# Substitutions in a minibinder against a hydrogenase maturation protease

The target is a hydrogenase maturation protease from Bacteroidota.

Target sequence: MLSPLSKLLNNPPGEILFVGIGNILRSDDGVGVYISNHIRPSEFISSLTVETSIENYIGKINKSDPGILILIDCVDFGQKPGYIELVPADKLTDLTFHTHNISLKKISELFNMPVLILGIQPVNTSFGEELTPVIKKTASIVLNLINKG

Starting minibinder sequence: DDDDDDDEEDKKYKKELLKIIKKIVKKIAKTDLDEDLELFFNKILLAFAIFIDDVDDDMEDQYEIIKEALEGVMEEVEELDQ

Predicted starting complex, target first:
């Protein structure tokens, strides 16, 4: 499932901006924030951690004008925990939990560049400040791929 | 059925209004606005996008009212660009 991300990293369409979305007080719902906080910037890679407030960053993101926007968030795919998929935002169904009061599909319509969702299936999103071992392993795999440069 | 025909027409109107919203978002990104004004306008446009998607009534009647409101937002952004 990470082959599309690897292809993108090898042939970037300009800057890739990774955006970390999630609630760090809700166990695996913090995975997007964890990943964005551990991305090392490089020539074509940058990151922004927005937690639960992505709507406050529409202007900042559009003015920075990256070639592509990748939103990292916890998504219910109906798959086993740790499942990960890179999905175009305009093809996202209503299967995404409203973890932040606003649908990612809806807010993605206000960004001026192509938007992909890097979705990660959680073990749980109960109260808690730590990722489960399964999701922490998934995050490490993603980070090894992104930071490989 | 009349319900199916209304859904297709409403979808067309909603698509046109979203197009206007995206045009304004692009104008804001190219305008040197104060950060607080930029945030304000983008949040208003997001609120419009959410509202438009939630309209269940005959969209034809709402279309002109919403379009005029959005054009007013565009005019305000254009005034601040000068």
């Amino acid at each position: 499932m990470l082959s599309p991300l690897s292809k993108l990293l090898n042939n970037p369409p300009g800057e890739i901006l990774f955006v970390g979305i999630g609630n760090i007080l809700r166990s695996d719902d913090g995975v997007g924030v964890y990943i964005s906080n551990h991305i090392r910037p490089s020539e074509f890679i940058s990151s922004l951690t927005v937690e639960t407030s992505i709507e406050n960053y529409i202007g900042k993101i559009n003015k920075s004008d990256p070639g592509i926007l990748i939103l990292i968030d916890c998504v219910d795919f109906g798959q086993k925990p740790g499942y990960i998929e890179l999905v175009p935002a305009d093809k996202l169904t209503d299967l995404t939990f409203h973890t932040h009061n606003i649908s990612l599909k809806k807010i993605s319509e206000l960004f001026n560049m192509p938007v992909l969702i890097l979705g990660i299936q959680p073990v749980n999103t109960s109260f808690g400040e730590e990722l489960t071992p399964v999701i922490k392993k998934t995050a490490s795999i993603v980070l090894n791929l992104i930071n490989k440069g | 059925d009349d319900d199916d025909d209304d859904d297709e027409e409403d979808k067309k109107y909603k698509k046109e209004l979203l197009k206007i919203i995206k045009k304004i978002v692009k104008k804001i990104a190219k305008t040197d606005l104060d950060e607080d004004l930029e945030l304000f306008f983008n949040k208003i446009l997001l609120a419009f996008a959410i509202f438009i998607d939630d309209v269940d009534d005959d969209m034809e009647d709402q279309y002109e009212i919403i379009k005029e409101a959005l054009e007013g937002v565009m005019e305000e952004v254009e005034e601040l660009d000068q």

All structures and outcomes here are a model's predictions, plausible but never checked by experiment.

The first mutant makes three substitutions in the binder's second helix: L39M, N42F and D53N. In the starting design, Leu39 rests against the target's Asn56, Asn42 lies on its Ile58, and Asp53 forms a salt bridge with its Lys106. The combination is predicted to be very harmful. The model finds no reliable placement for the binder. Removing the charge that pairs with Lys106 may contribute, but the three effects cannot be separated.

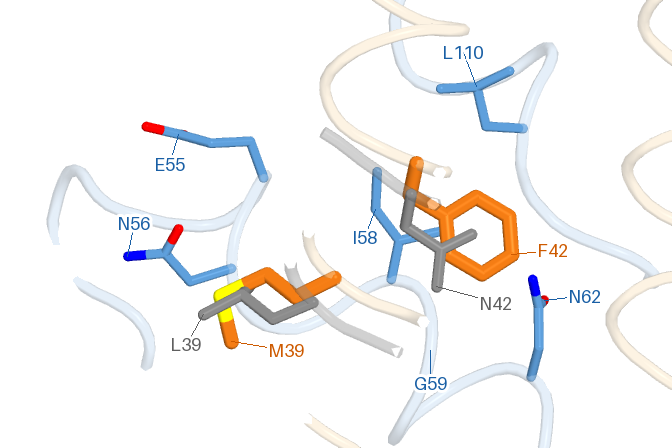
N42F and L39M near the target's Asn56, Ile58 and Asn62, with old side chains in gray, new ones in orange and target residues in blue. Each close-up shows one of several predicted models, with close polar atoms joined by dashes; the description keeps to bonds found in a majority of the models.

Again from the starting design, the next mutant combines E38T and I50D. Glu38 sits against the target's Gly59 and makes a salt bridge with its Lys63, while Ile50 grazes its Lys106. This pair is predicted to be strongly deleterious. Thr38 still meets Gly59, but the bridge to Lys63 disappears, as does a backbone hydrogen bond from the binder's Thr31 to that lysine. Asp50 gains a salt bridge to Lys106, which apparently cannot make up the loss or brings a cost of its own.

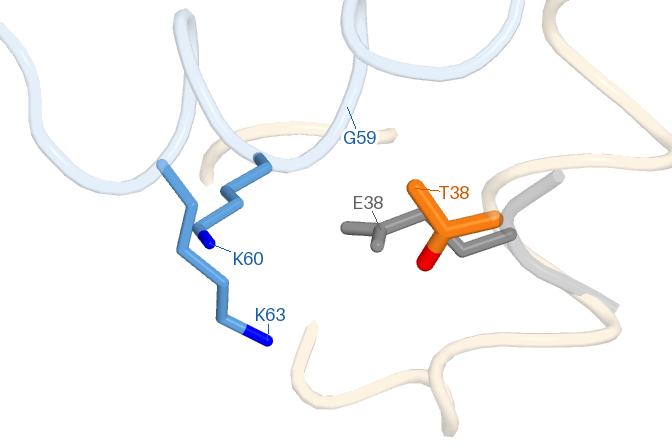
E38T beside the target's Gly59, Lys60 and Lys63.

E38W, K43L and A49D come next. Glu38 pairs with the target's Lys63, Lys43 hydrogen-bonds to its Asn56, and Ala49 just reaches its Lys106 and Leu110. Together they are predicted to be very harmful. No dependable complex emerges, perhaps because two polar partners are removed while a charge is placed beside a hydrophobic leucine.

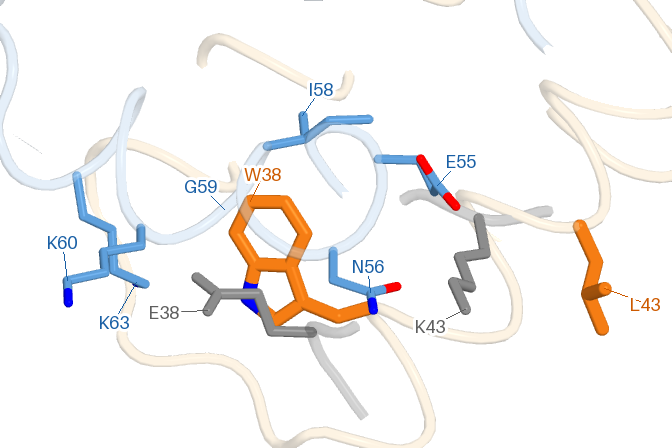
E38W and K43L, laid onto the earlier design's pose, near the target's Asn56, Gly59 and Lys63.

K22L changes a lysine in the binder's first helix that lies against the target's Glu109. The substitution is predicted to be harmful. Leu22 only brushes Glu109 and the neighboring Leu110, although the binder's Lys26 picks up a contact with the target's Asn112. A long, positive side chain probably suits the acidic Glu109 better than a shorter hydrocarbon does.

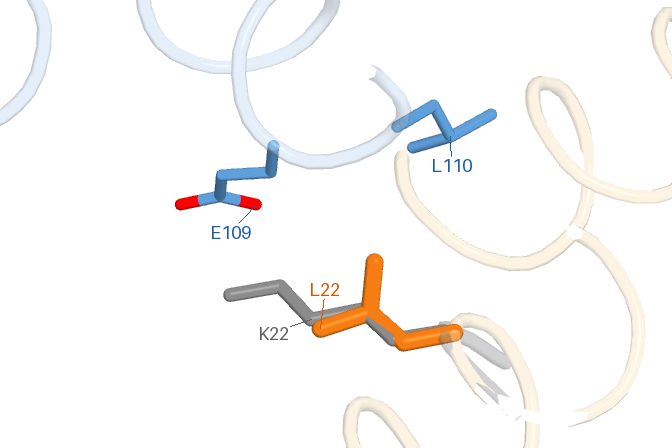
K22L with the target's Glu109 and Leu110.

E38H replaces only the binder glutamate that contacts the target's Gly59 and Lys63. It is predicted to be deleterious. His38 hardly reaches Lys63, and both the salt bridge and the backbone hydrogen bond from the binder's Thr31 are gone. Histidine is usually uncharged, so one reading is that glutamate's negative charge holds the lysine where the binder's loop can also engage it.

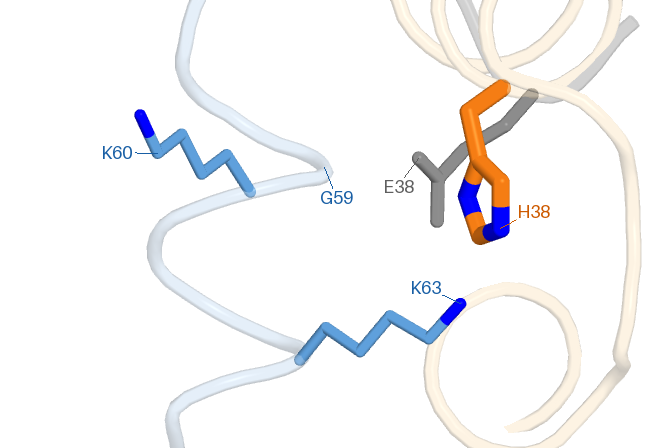
E38H next to the target's Gly59, Lys60 and Lys63.

Another mutant joins E38S to N42V, changing the binder's partners for the target's Lys63 and Ile58. The model predicts the pair to be harmful. Ser38 has no lasting contact with the target, Val42 stays on Ile58, and the binder's Leu46 gains a contact with the target's Glu55. The missing salt bridge is again a plausible cause, though the valine may also play a part.

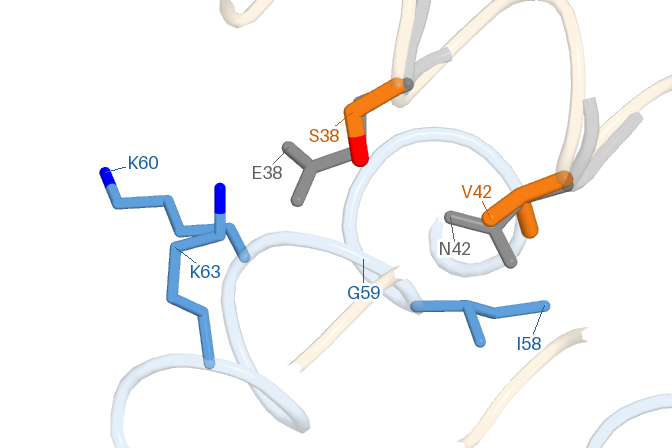
N42V and E38S with the target's Ile58, Gly59 and Lys63.

A49K puts a long, charged side chain where the binder's alanine lightly touches the target's Lys106 and Leu110. This is predicted to be deleterious. Lys49 lies against the target's Glu109 and Leu110 and even forms a salt bridge with the glutamate, so the contacts do not explain the result. Partly burying a charge may cost more than the new pairing returns.

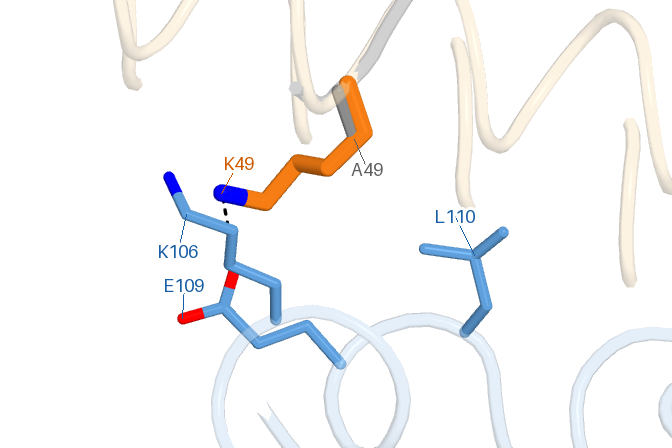
A49K among the target's Lys106, Glu109 and Leu110.

L18F, E38G and A49K are then tried together. Leu18 contacts the target's Glu109, Glu38 bridges to its Lys63, and Ala49 skims its Lys106 and Leu110. The set is predicted to be severely harmful, leaving the starting design as the running best. The binder cannot be placed with confidence. A49K is already unfavorable alone, and glycine both removes the charge at position 38 and tends to loosen a helix.

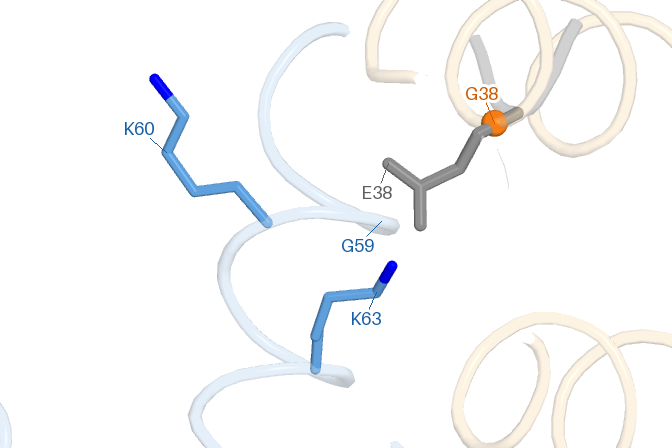
E38G opposite the target's Gly59, Lys60 and Lys63.

L39I swaps the binder leucine resting on the target's Asn56 for its isomer. The change is predicted to be helpful, and this mutant becomes the running best. Ile39 touches Asn56 only lightly in this model, so the contacts offer no clear explanation. Branching closer to the backbone might let the helix settle a little differently.

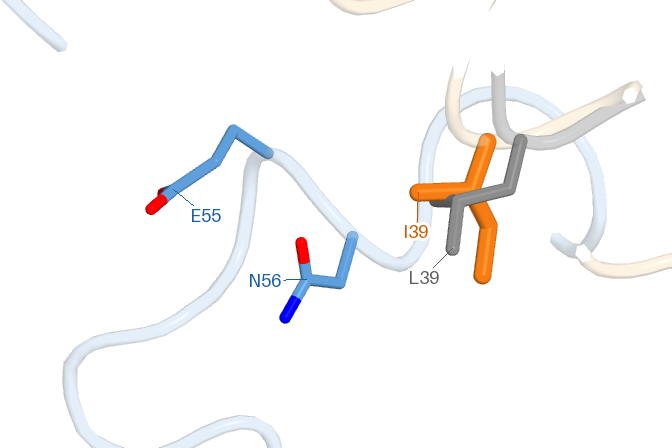
L39I beside the target's Glu55 and Asn56.

With Ile39 in place, D1N removes a charge from the binder's first residue, which has no stable contact with the target. It is predicted to be neutral and is not carried forward. Asn1 also stays clear of the target, which probably explains the indifference.

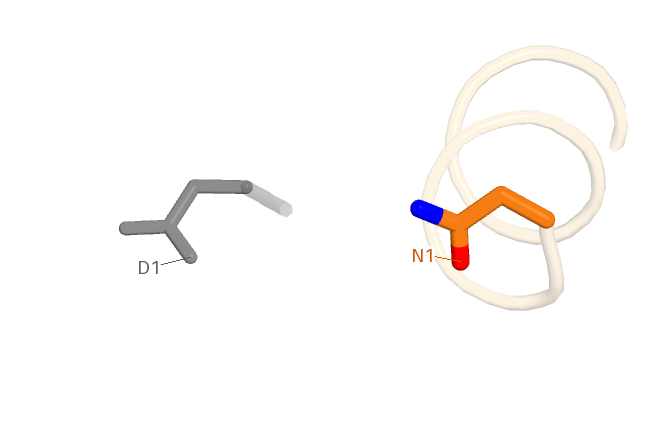
D1N, with the old binder laid onto the new pose and no target residue near enough to draw.

I20L alters a residue in the binder's first helix that does not engage the target. This swap is predicted to be harmless but brings no gain, so Ile20 stays. Leu20 makes no lasting contact either, and the two similar side chains presumably serve the helix about equally well.

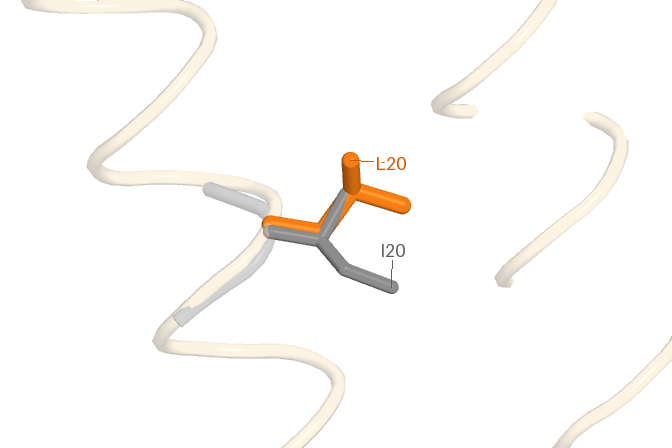
I20L, with no target residue close enough to show.

D3N and A49V arrive together. Asp3 has no regular partner on the target, while Ala49 sits just within reach of the target's Lys106 and Leu110. The pair is predicted to be beneficial, and both join L39I in the running best. Val49 nestles against the target's Lys106, Glu109 and Leu110, and the binder's Lys22 gains a salt bridge to Glu109. Meanwhile, the binder's Ile21 and Ala29 ease away from the target's Leu110 and Asn62, respectively. Valine may fill the space without the charge that lysine or aspartate brings, but no mutant separates its effect from that of D3N.

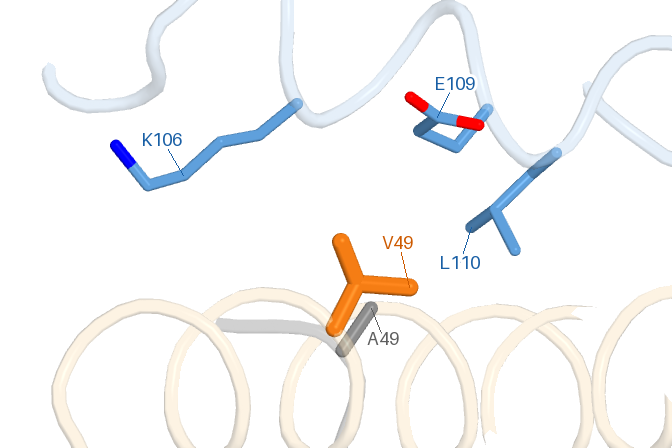
A49V with the target's Lys106, Glu109 and Leu110.

L45F and L46F enlarge two neighbors in the binder's second helix. Leu45 grazes the target's Leu110, and Leu46 sits on a hydrophobic patch formed by its Ile102, Ile107 and Leu110. The double substitution is predicted to be strongly deleterious. Yet Phe45 presses on Leu110, and Phe46 covers the same patch plus the target's Lys106. The binder's Ala29 also regains the target's Asn62, and binder Asp54 bridges to Lys106. These contacts do not account for the outcome, though the rigid rings may fit less comfortably than leucines.

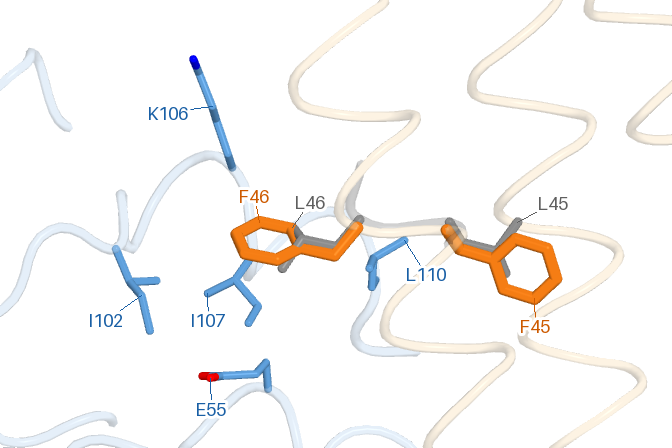
L46F and L45F near the target's Ile102, Lys106, Ile107 and Leu110.

The next mutant carries V25D, E38Y and I39H. In the running best, Val25 leans on the target's Leu110, Glu38 pairs with its Lys63, and Ile39 now rests against its Asn56. These substitutions are predicted to be very harmful. The model gives no trustworthy arrangement of the two proteins. Putting a charge against Leu110 and giving up the Lys63 bridge are both plausible causes.

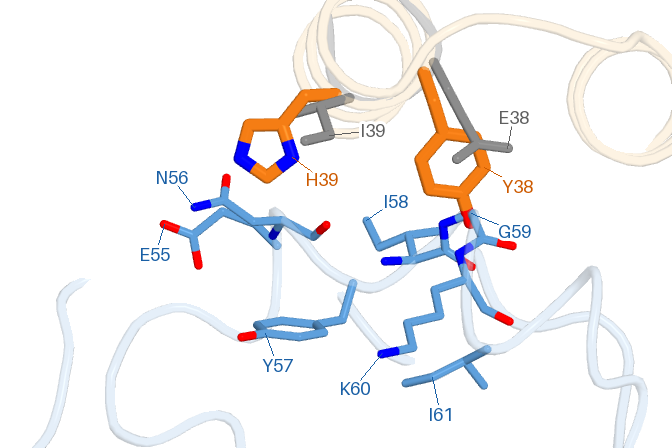
E38Y and I39H, laid onto the earlier design's pose, along the target's Glu55 to Ile61.

K22Y, V25S and N42V replace the binder's salt bridge partner for the target's Glu109 and the residues lying on the target's Leu110 and Ile58. The trio is predicted to be highly deleterious. The binder shifts to a different surface, where Tyr22 meets the target's Ser140, Ser25 contacts its Ile141 and hydrogen-bonds to its Asn144, and Val42 brushes its Leu2 and Ile141. The binder's Val49 leaves Leu110. The move suggests that some of the replaced residues help hold the binder at its original site.

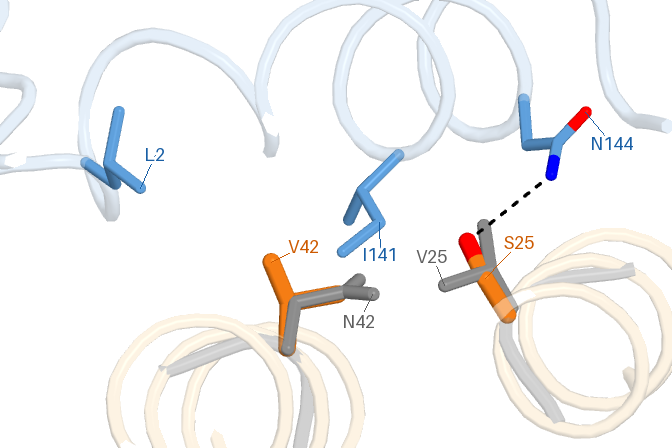
V25S and N42V, with the old binder laid onto the new pose, near the target's Leu2, Ile141 and Asn144.

Another mutant combines D4S, A29I and N42Y. Asp4 makes no persistent contact, Ala29 skims the target's Asn62, Lys63 and Asn112, and Asn42 lies on its Ile58. The combination is predicted to be helpful and becomes the running best. Ser4 remains out of contact, but Ile29 fits against Asn62 and Asn112. Tyr42 spans the target's Ile58 and Gly59 and hydrogen-bonds to Asn62, while the binder's Leu45 settles onto the target's Leu110. The larger side chains may fill spare room around Asn62, with tyrosine supplying both a flat face and a polar tip, but no single substitution can take the credit.

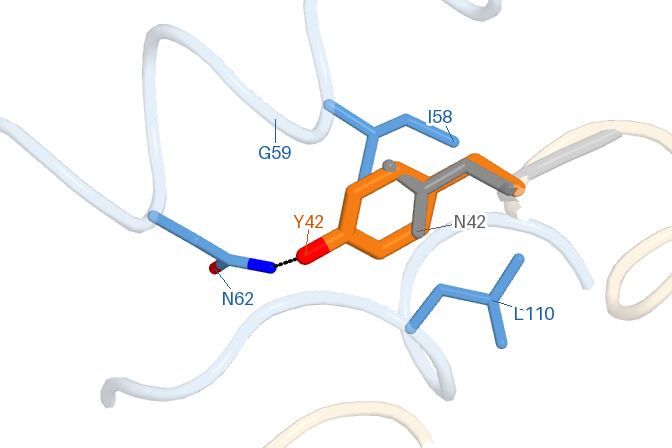
N42Y with the target's Ile58, Gly59, Asn62 and Leu110.

That mutant is the best design overall, carrying D3N, D4S, A29I, L39I, N42Y and A49V. Together these substitutions are predicted to be highly beneficial relative to the start, and the interface is modelled with confidence.

Final sequence: DDNSDDDEEDKKYKKELLKIIKKIVKKIIKTDLDEDLEIFFYKILLAFVIFIDDVDDDMEDQYEIIKEALEGVMEEVEELDQ

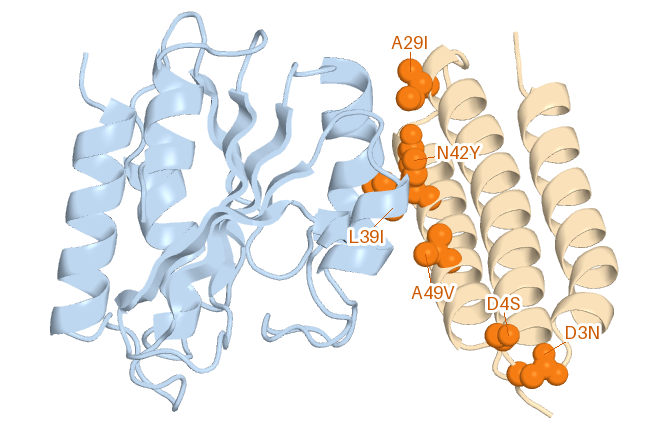
The whole final complex, with the target in pale blue, the binder in pale orange and side chains that differ from the start as orange spheres.

The predictions favor a binder that covers the target's hydrophobic patch with medium-sized aliphatic side chains. The binder's Val25, Leu45 and Leu46 gather around the target's Leu110, and Leu46 also reaches its Ile102 and Ile107. At the edge, the binder's Val49 and Ile50 lie along the target's Lys106. Complementary charges surround this center, with binder Lys22, Glu38 and Asp53 pairing with target Glu109, Lys63 and Lys106, respectively. Single substitutions support the first two pairings, and every mutant that replaces Glu38 fares worse.

Along the target's stretch from Asn56 to Lys63, the favored binder has isoleucine at position 39 and hydrogen bonds from Lys43 and the Thr31 backbone. It also has a larger hydrophobic residue at 29 and a hydrogen-bonding aromatic at 42, although those two are supported only as part of a group.

The predictions argue against removing the charges at binder positions 22 and 38, placing a charge at 49, or putting phenylalanines at both 45 and 46. Less directly, they also discourage a polar residue at 25. Extra contacts alone are a poor guide, since the favored side chains are those whose size and charge appear to match the surface they meet.